# Shaping a minibinder for a sugar ABC transporter ATP-binding protein

The target is a sugar ABC transporter ATP-binding protein.

Target sequence: MSKSLKDLIASDIDLVFMQLEDFGEVHKIEGKSITIIIDNDTLVTMKNGNILGVAESDTLIFARTEDLEGEKAPGSALNVDGRECTVDSWAENLGITQIALHHTRMV

Starting binder sequence: NQFAFLEAFGISPRAYLKALEKRYKKYIKQYEGMLAKAIADGDDEKTAETRGKIEYLKENLAVAQEMLQ

This is the structural model for those sequences.
């Protein structure tokens, strides 16, 4: 049985949950300790594909949507491990949130 | 909606599939390392569990590669 793109995306969500469980690392997001995956290799692939909105991004995060305090619009501030970042893209699907961000200029 | 990732990031199905292929090859390598340690530790339950995860990843990688053809 061949899988559709919809089926593959659904399986991808399951695999990201599995990855979070097995290889996720605890970081502070807006002062709250949550488990995330940082995946800058995927970010590089997205930039090579000329994906708009992430050209300036330096970090890609996967997290469980339930661990986050709600979606933030592009341009919003997000504190990560005590550092100010700017959200470049925020996507939620089936309980997984994907965030592209860049470090805002430090003092 | 299962296409929300694609729409929010402005990502084409082909670009998504290429990213998936790279990610899943990386995930397989991570679990292969975990598998080797489980075998060395004699942890049969972890060994079986990790083999299943690798097979699941390989199945999904093959689907992504087929769609890219």
């Amino acid at each position: 049985m061949s899988k559709s793109l919809k089926d593959l995306i659904a399986s991808d969500i399951d695999l990201v949950f599995m990855q979070l469980e097995d290889f996720g690392e605890v970081h502070k997001i807006e002062g709250k300790s949550i488990t995330i995956i940082i995946d800058n290799d995927t970010l590089v692939t997205m930039k090579n594909g000329n994906i708009l909105g992430v050209a300036e991004s330096d970090t890609l995060i996967f997290a469980r949507t339930e661990d986050l305090e709600g979606e933030k619009a592009p341009g919003s501030a997000l504190n990560v491990d005590g550092r100010e970042c700017t959200v470049d893209s925020w996507a939620e699907n089936l309980g997984i949130t994907q965030i592209a961000l860049h470090h805002t200029r430090m003092v | 909606n299962q296409f929300a990732f694609l729409e929010a990031f402005g990502i084409s199905p082909r670009a998504y599939l290429k990213a998936l292929e790279k990610r899943y090859k990386k995930y397989i390598k991570q679990y292969e390392g975990m598998l080797a340690k489980a075998i060395a530790d004699g942890d049969d339950e972890k060994t079986a569990e990790t083999r299943g995860k690798i097979e699941y990843l390989k199945e999904n990688l093959a689907v992504a590669q087929e769609m890219l053809q």

Every structure and every effect of a replacement described here comes from computational prediction, with nothing measured.

## Along the binder's second and third helices

Q: Binder Ala64, in the third helix, only grazes target Leu8. What follows from changing Ala64 to Ile?

A: The variant is predicted to bind far more weakly, so the starting design remains the incumbent. Ile64 meets Leu8, but distant binder Phe9 loses target Val54, Ser89 and Gln98. The added bulk may shift the binder's seating.

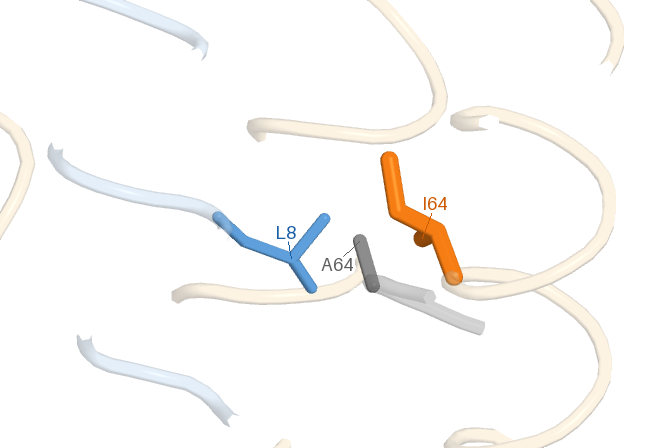
Ala64 to Ile beside target Leu8, with the old side chain gray, the new one orange and target residues blue. Here and below, any dashes link polar atoms that lie close in one sampled model; the discussion ignores those that don't recur across predictions.

Q: Binder Tyr31, in the second helix, rests against target Met18, Asp22 and Phe23, hydrogen-bonding to Asp22 and the Met18 backbone. How does Tyr31 to Phe fare?

A: It is predicted to be severely damaging and is dropped. No reliable binding arrangement emerges. Phenylalanine lacks only the hydroxyl, suggesting that its hydrogen bonding anchors this region.

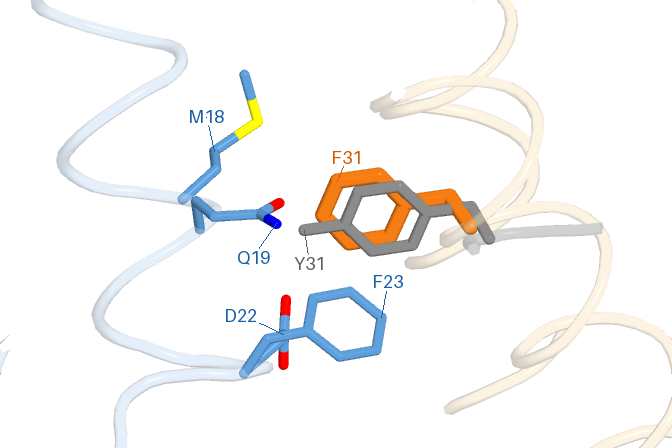
Tyr31 to Phe, with target Met18, Gln19, Asp22 and Phe23.

Q: Binder Leu17 skims target Leu5 and Leu8, while binder Tyr24 hydrogen-bonds to target Asp12 and touches Leu15. What do Leu17 to Phe and Tyr24 to Lys do together?

A: Much weaker binding is predicted, and the incumbent stays. Phe17 contacts both its neighboring leucines, and Lys24 forms a salt bridge with Asp12 while retaining Leu15. These contacts do not explain the loss, and either replacement could be responsible.

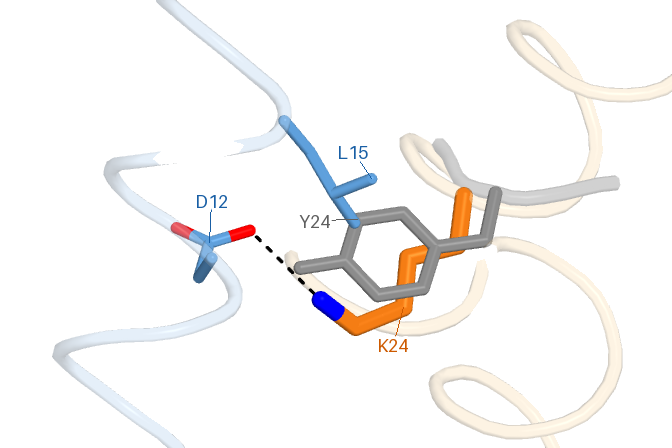
Tyr24 to Lys, with target Asp12 and Leu15.

## Around the binder's opening loop and first helix

Q: Binder Gln2 touches target Lys6 and Ile9, and its backbone hydrogen-bonds to Asn93. In the second helix, binder Tyr27 lies against target Gln19. What about Gln2 to Pro with Tyr27 to Trp?

A: The pair is predicted to be advantageous and becomes the incumbent. Pro2 gives up Ile9 but keeps the rest, while Trp27 spans target Leu15, Val16 and Gln19. The larger ring may cover this partly hydrophobic surface better, though neither replacement is tested alone.

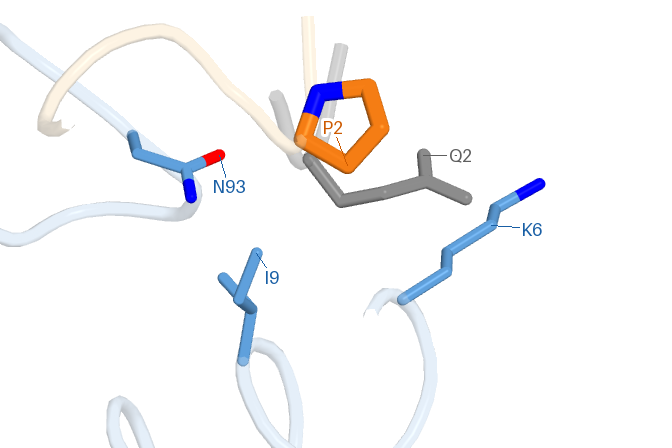
Gln2 to Pro, with target Lys6, Ile9 and Asn93.

Q: Binder Phe5 now contacts target Ile13, Ala91, Glu92, Asn93, Ile96 and Gln98. Binder Val63, in the third helix, touches target Lys3 and Leu8. What happens with Phe5 to Tyr and Val63 to Glu?

A: They are predicted to be tolerated, without displacing the incumbent. Tyr5 retains Ala91, Asn93 and Gln98. Glu63 leaves Leu8 but hydrogen-bonds to the Lys3 backbone, perhaps offsetting the lost packing.

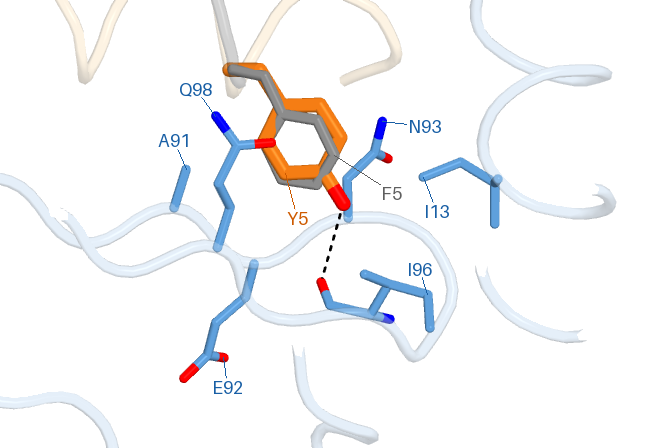
Phe5 to Tyr, with target Ile13, Ala91, Glu92, Asn93, Ile96 and Gln98.

Q: Binder Phe9 nestles among target Met46, Val54, Leu60, Ser89, Gln98 and Ala100. Binder Met34, in the second helix, meets target Asp22 and Phe23. Do Phe9 to Ile and Met34 to His matter?

A: Predicted binding hardly moves, and neither is kept. Ile9 holds only Met46 and Val54, and His34 only Phe23. A smaller hydrophobic side chain apparently suffices at position 9.

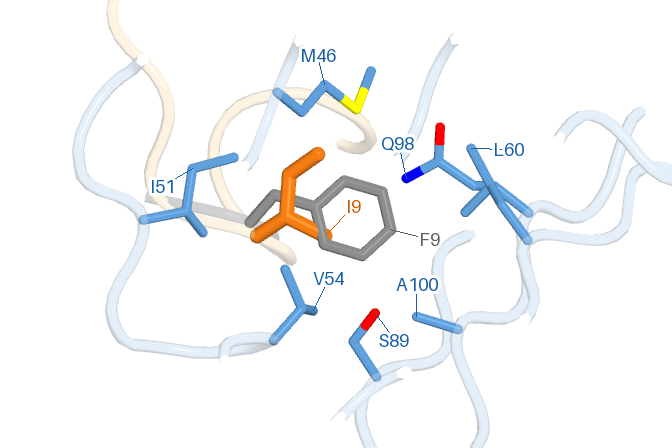
Phe9 to Ile, with target residues including Met46, Val54, Leu60 and Gln98.

Q: Over on the longer helices, binder Lys22 leans on target Asp41, and binder Ala64 still grazes target Leu8. What comes of Lys22 to Arg with Ala64 to Val?

A: The variant is predicted to be tolerated, leaving the incumbent in place. Arg22 only brushes target Asp41 and Thr45, while Val64 contacts Leu8. Valine may fit where isoleucine crowds, although the surrounding sequence also differs.

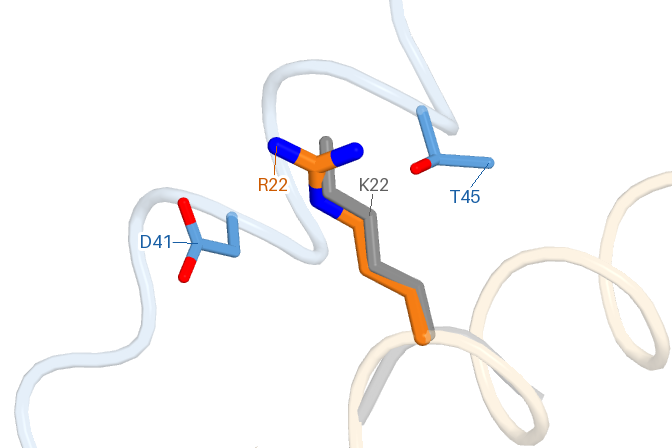
Lys22 to Arg, with target Asp41 and Thr45.

Q: Binder Phe5 stretches across target Ile13 and the region from Ala91 to Gln98. What does Phe5 to Val do alone?

A: No real change in binding is predicted, so Phe5 stays. Val5 reaches only Ala91, suggesting that the ring's broad contact contributes little.

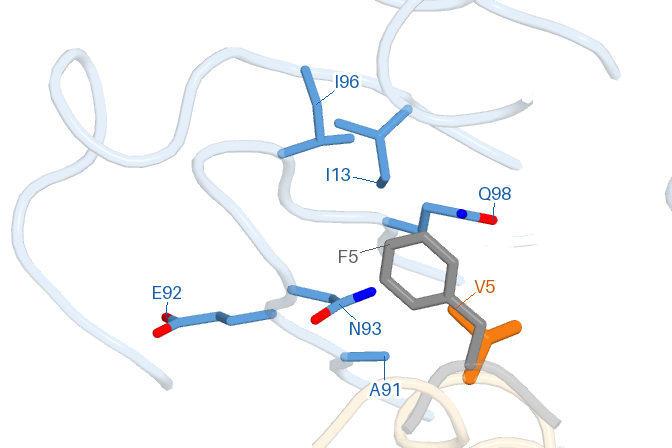
Phe5 to Val, with target Ile13, Ala91, Glu92, Asn93, Ile96 and Gln98.

## Facing the target's helices

Q: In the second helix, binder Tyr16 covers target Leu5 and Ile9 and hydrogen-bonds to Asp12, while binder Ala19 touches target Thr45. How do Tyr16 to Asp and Ala19 to Leu fare?

A: The combination is predicted to be damaging and is set aside. Leu19 reaches target Thr42, Thr45 and Met46, but Asp16 makes no lasting contact. Uncovering the hydrophobic patch and placing a negative charge near Asp12 may both contribute.

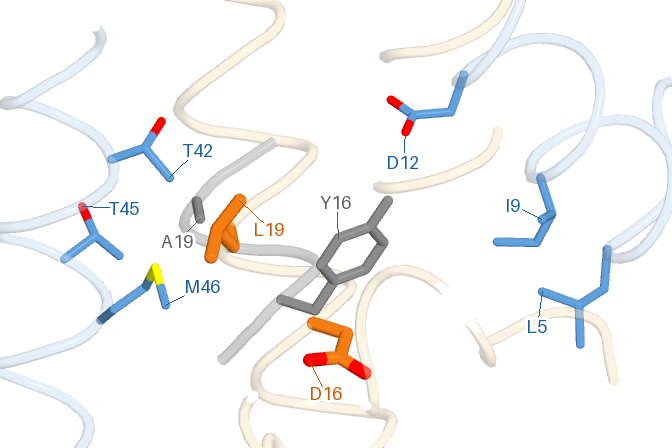
Ala19 to Leu and Tyr16 to Asp, with target Leu5, Ile9, Asp12, Thr42, Thr45 and Met46.

Q: Binder Tyr16 has those same partners, and binder Leu57 sits against target Leu15 and Met18. What follows from Tyr16 to Ser with Leu57 to Phe?

A: This variant is predicted to bind more weakly than the incumbent, which stands. Ser16 has no stable hold on the target, and Phe57 loses Met18. Serine is uncharged, so the missing ring is a plausible shared cause, though neither variant isolates it.

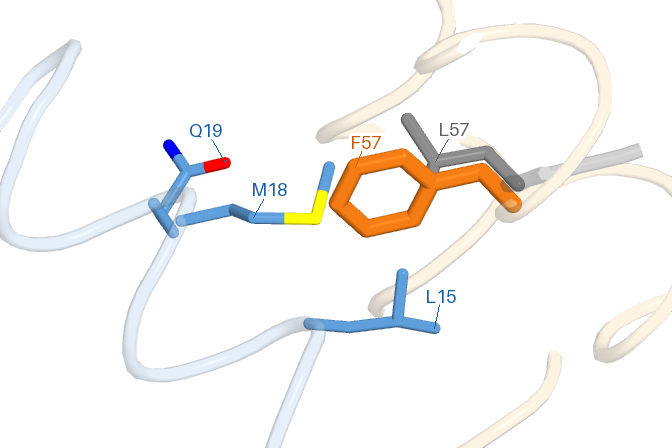
Leu57 to Phe, with target Leu15, Met18 and Gln19.

Q: Binder Phe3, in the opening loop, contacts target Leu5 and Ile9. Binder Arg23 forms salt bridges with target Asp12 and Asp39, hydrogen-bonds to Thr42 and touches Phe62. What about Phe3 to Gln with Arg23 to Ile?

A: The prediction is for heavy damage, and both are discarded. Gln3 scarcely reaches Leu5. Ile23 lies against Asp39, Thr42 and Phe62 but cannot form salt bridges. Lost hydrophobic cover, lost charge pairing or both could be responsible.

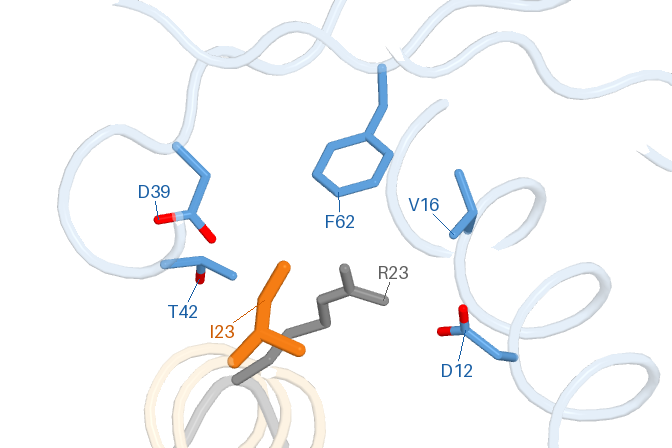
Arg23 to Ile, with target Asp12, Val16, Asp39, Thr42 and Phe62.

Q: Binder Asn1 brushes target Asn93, while binder Tyr56 hydrogen-bonds to target Asp14 and touches Leu15. What is the effect of Asn1 to Leu with Tyr56 to Glu?

A: Both are predicted to be tolerated together, and the incumbent is unchanged. Leu1 remains peripheral, and Glu56 keeps only a faint contact with Leu15. Unlike that of Tyr31, this tyrosine's hydrogen bonding seems dispensable.

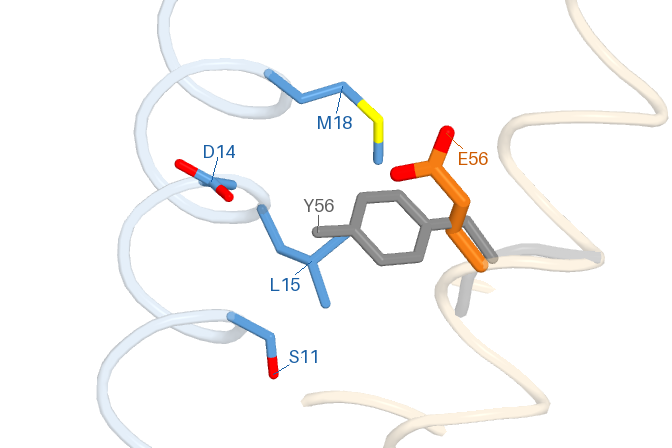
Tyr56 to Glu, with target Ser11, Asp14, Leu15 and Met18.

Q: Binder Ala64 remains in light contact with target Leu8. How does Ala64 to Phe compare?

A: Binding is predicted to weaken sharply, so alanine stays. Phe64 meets Leu8, but binder Leu20 loses its own contact there. Taken with isoleucine and valine, this suggests room for only a small side chain.

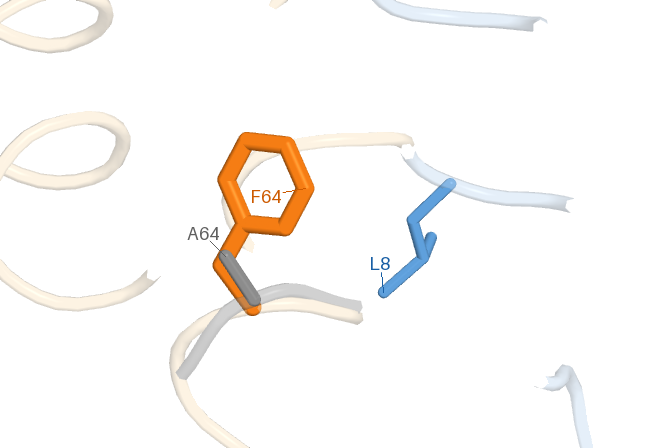
Ala64 to Phe, with target Leu8.

Q: Binder Arg23 pairs with target Asp12 and Asp39 and also meets Thr42 and Phe62. Binder Lys26 pairs with target Asp41. What happens with Arg23 to Lys and Lys26 to Arg?

A: The variant is predicted to bind more tightly and becomes the incumbent. Lys23 keeps the Asp12 salt bridge, while Arg26 bridges Asp39 and Asp41 and hydrogen-bonds to Thr42. Together they may match the acidic patch with better geometry.

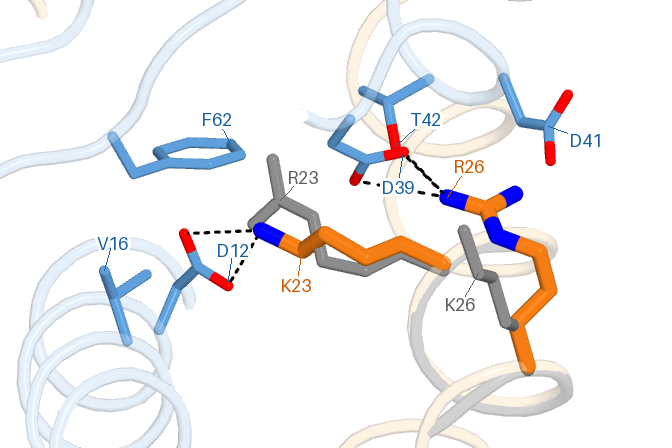
Arg23 to Lys and Lys26 to Arg, with target Asp12, Val16, Asp39, Asp41, Thr42 and Phe62.

Q: Binder Ala19 touches target Thr45. What does Ala19 to Val do?

A: It is predicted to be advantageous and is carried forward. Val19 adds contact with target Met46, probably filling a small hydrophobic gap. Leucine also reaches Met46, but the accompanying loss of Tyr16 obscures its effect.

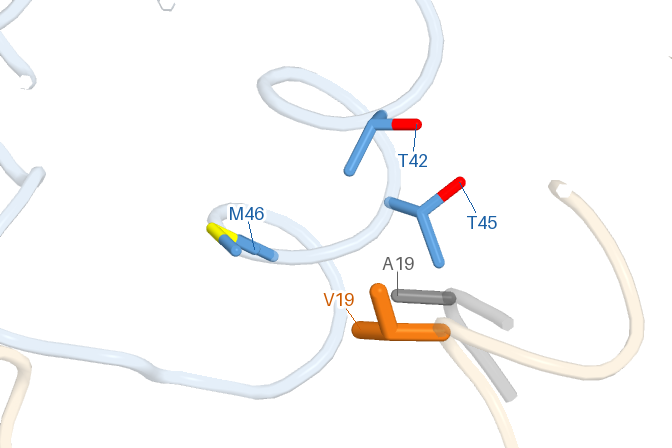
Ala19 to Val, with target Thr42, Thr45 and Met46.

Q: Binder Leu20 rests against target Leu8. How does Leu20 to Phe fare?

A: Weaker binding is predicted, and the incumbent holds. Phe20 extends to target Ile9 and Asp12, but binder Asn60 loses its hydrogen bonds to target Lys3 and Ser11. The ring may wedge the helices out of position.

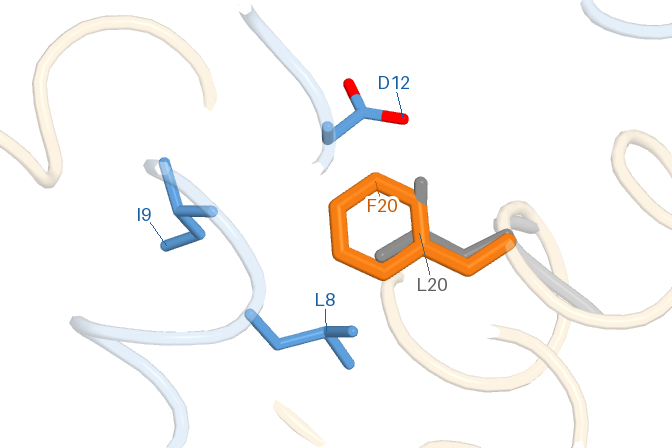
Leu20 to Phe, with target Leu8, Ile9 and Asp12.

## The whole interface

The best design carries Gln2 to Pro, Ala19 to Val, Arg23 to Lys, Lys26 to Arg and Tyr27 to Trp. It is predicted to bind far more tightly than the start, with a confidently modelled interface.

Final binder sequence: NPFAFLEAFGISPRAYLKVLEKKYKRWIKQYEGMLAKAIADGDDEKTAETRGKIEYLKENLAVAQEMLQ

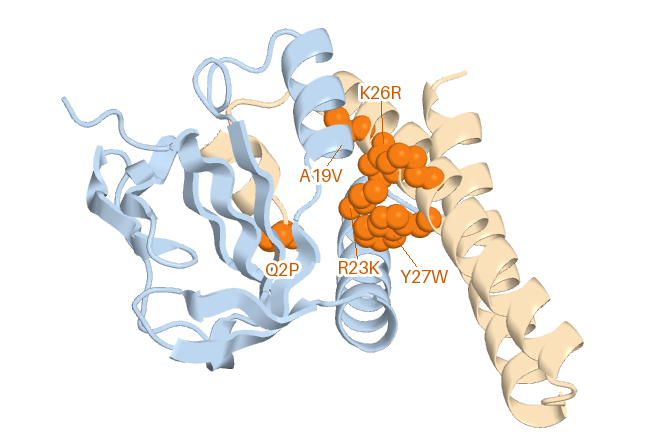
The final complex, with the target pale blue, the binder pale orange and side chains differing from the start as orange spheres.

The predictions favor a binder whose second helix carries the interface. The clearest requirement is Tyr31, hydrogen-bonding to target Asp22 and the Met18 backbone. Valine at position 19 suits target Thr45 and Met46. Paired replacements also point to Lys23 and Arg26 against target Asp12, Asp39 and Asp41, Trp27 over target Leu15 and Val16, and aromatic side chains at positions 3 and 16 over target Leu5 and Ile9.

Binder positions 5, 9, 34, 56 and 63 appear more forgiving. What the predictions disfavor is extra bulk around target Leu8: position 64 is best kept to alanine or valine, and position 20 to leucine rather than phenylalanine.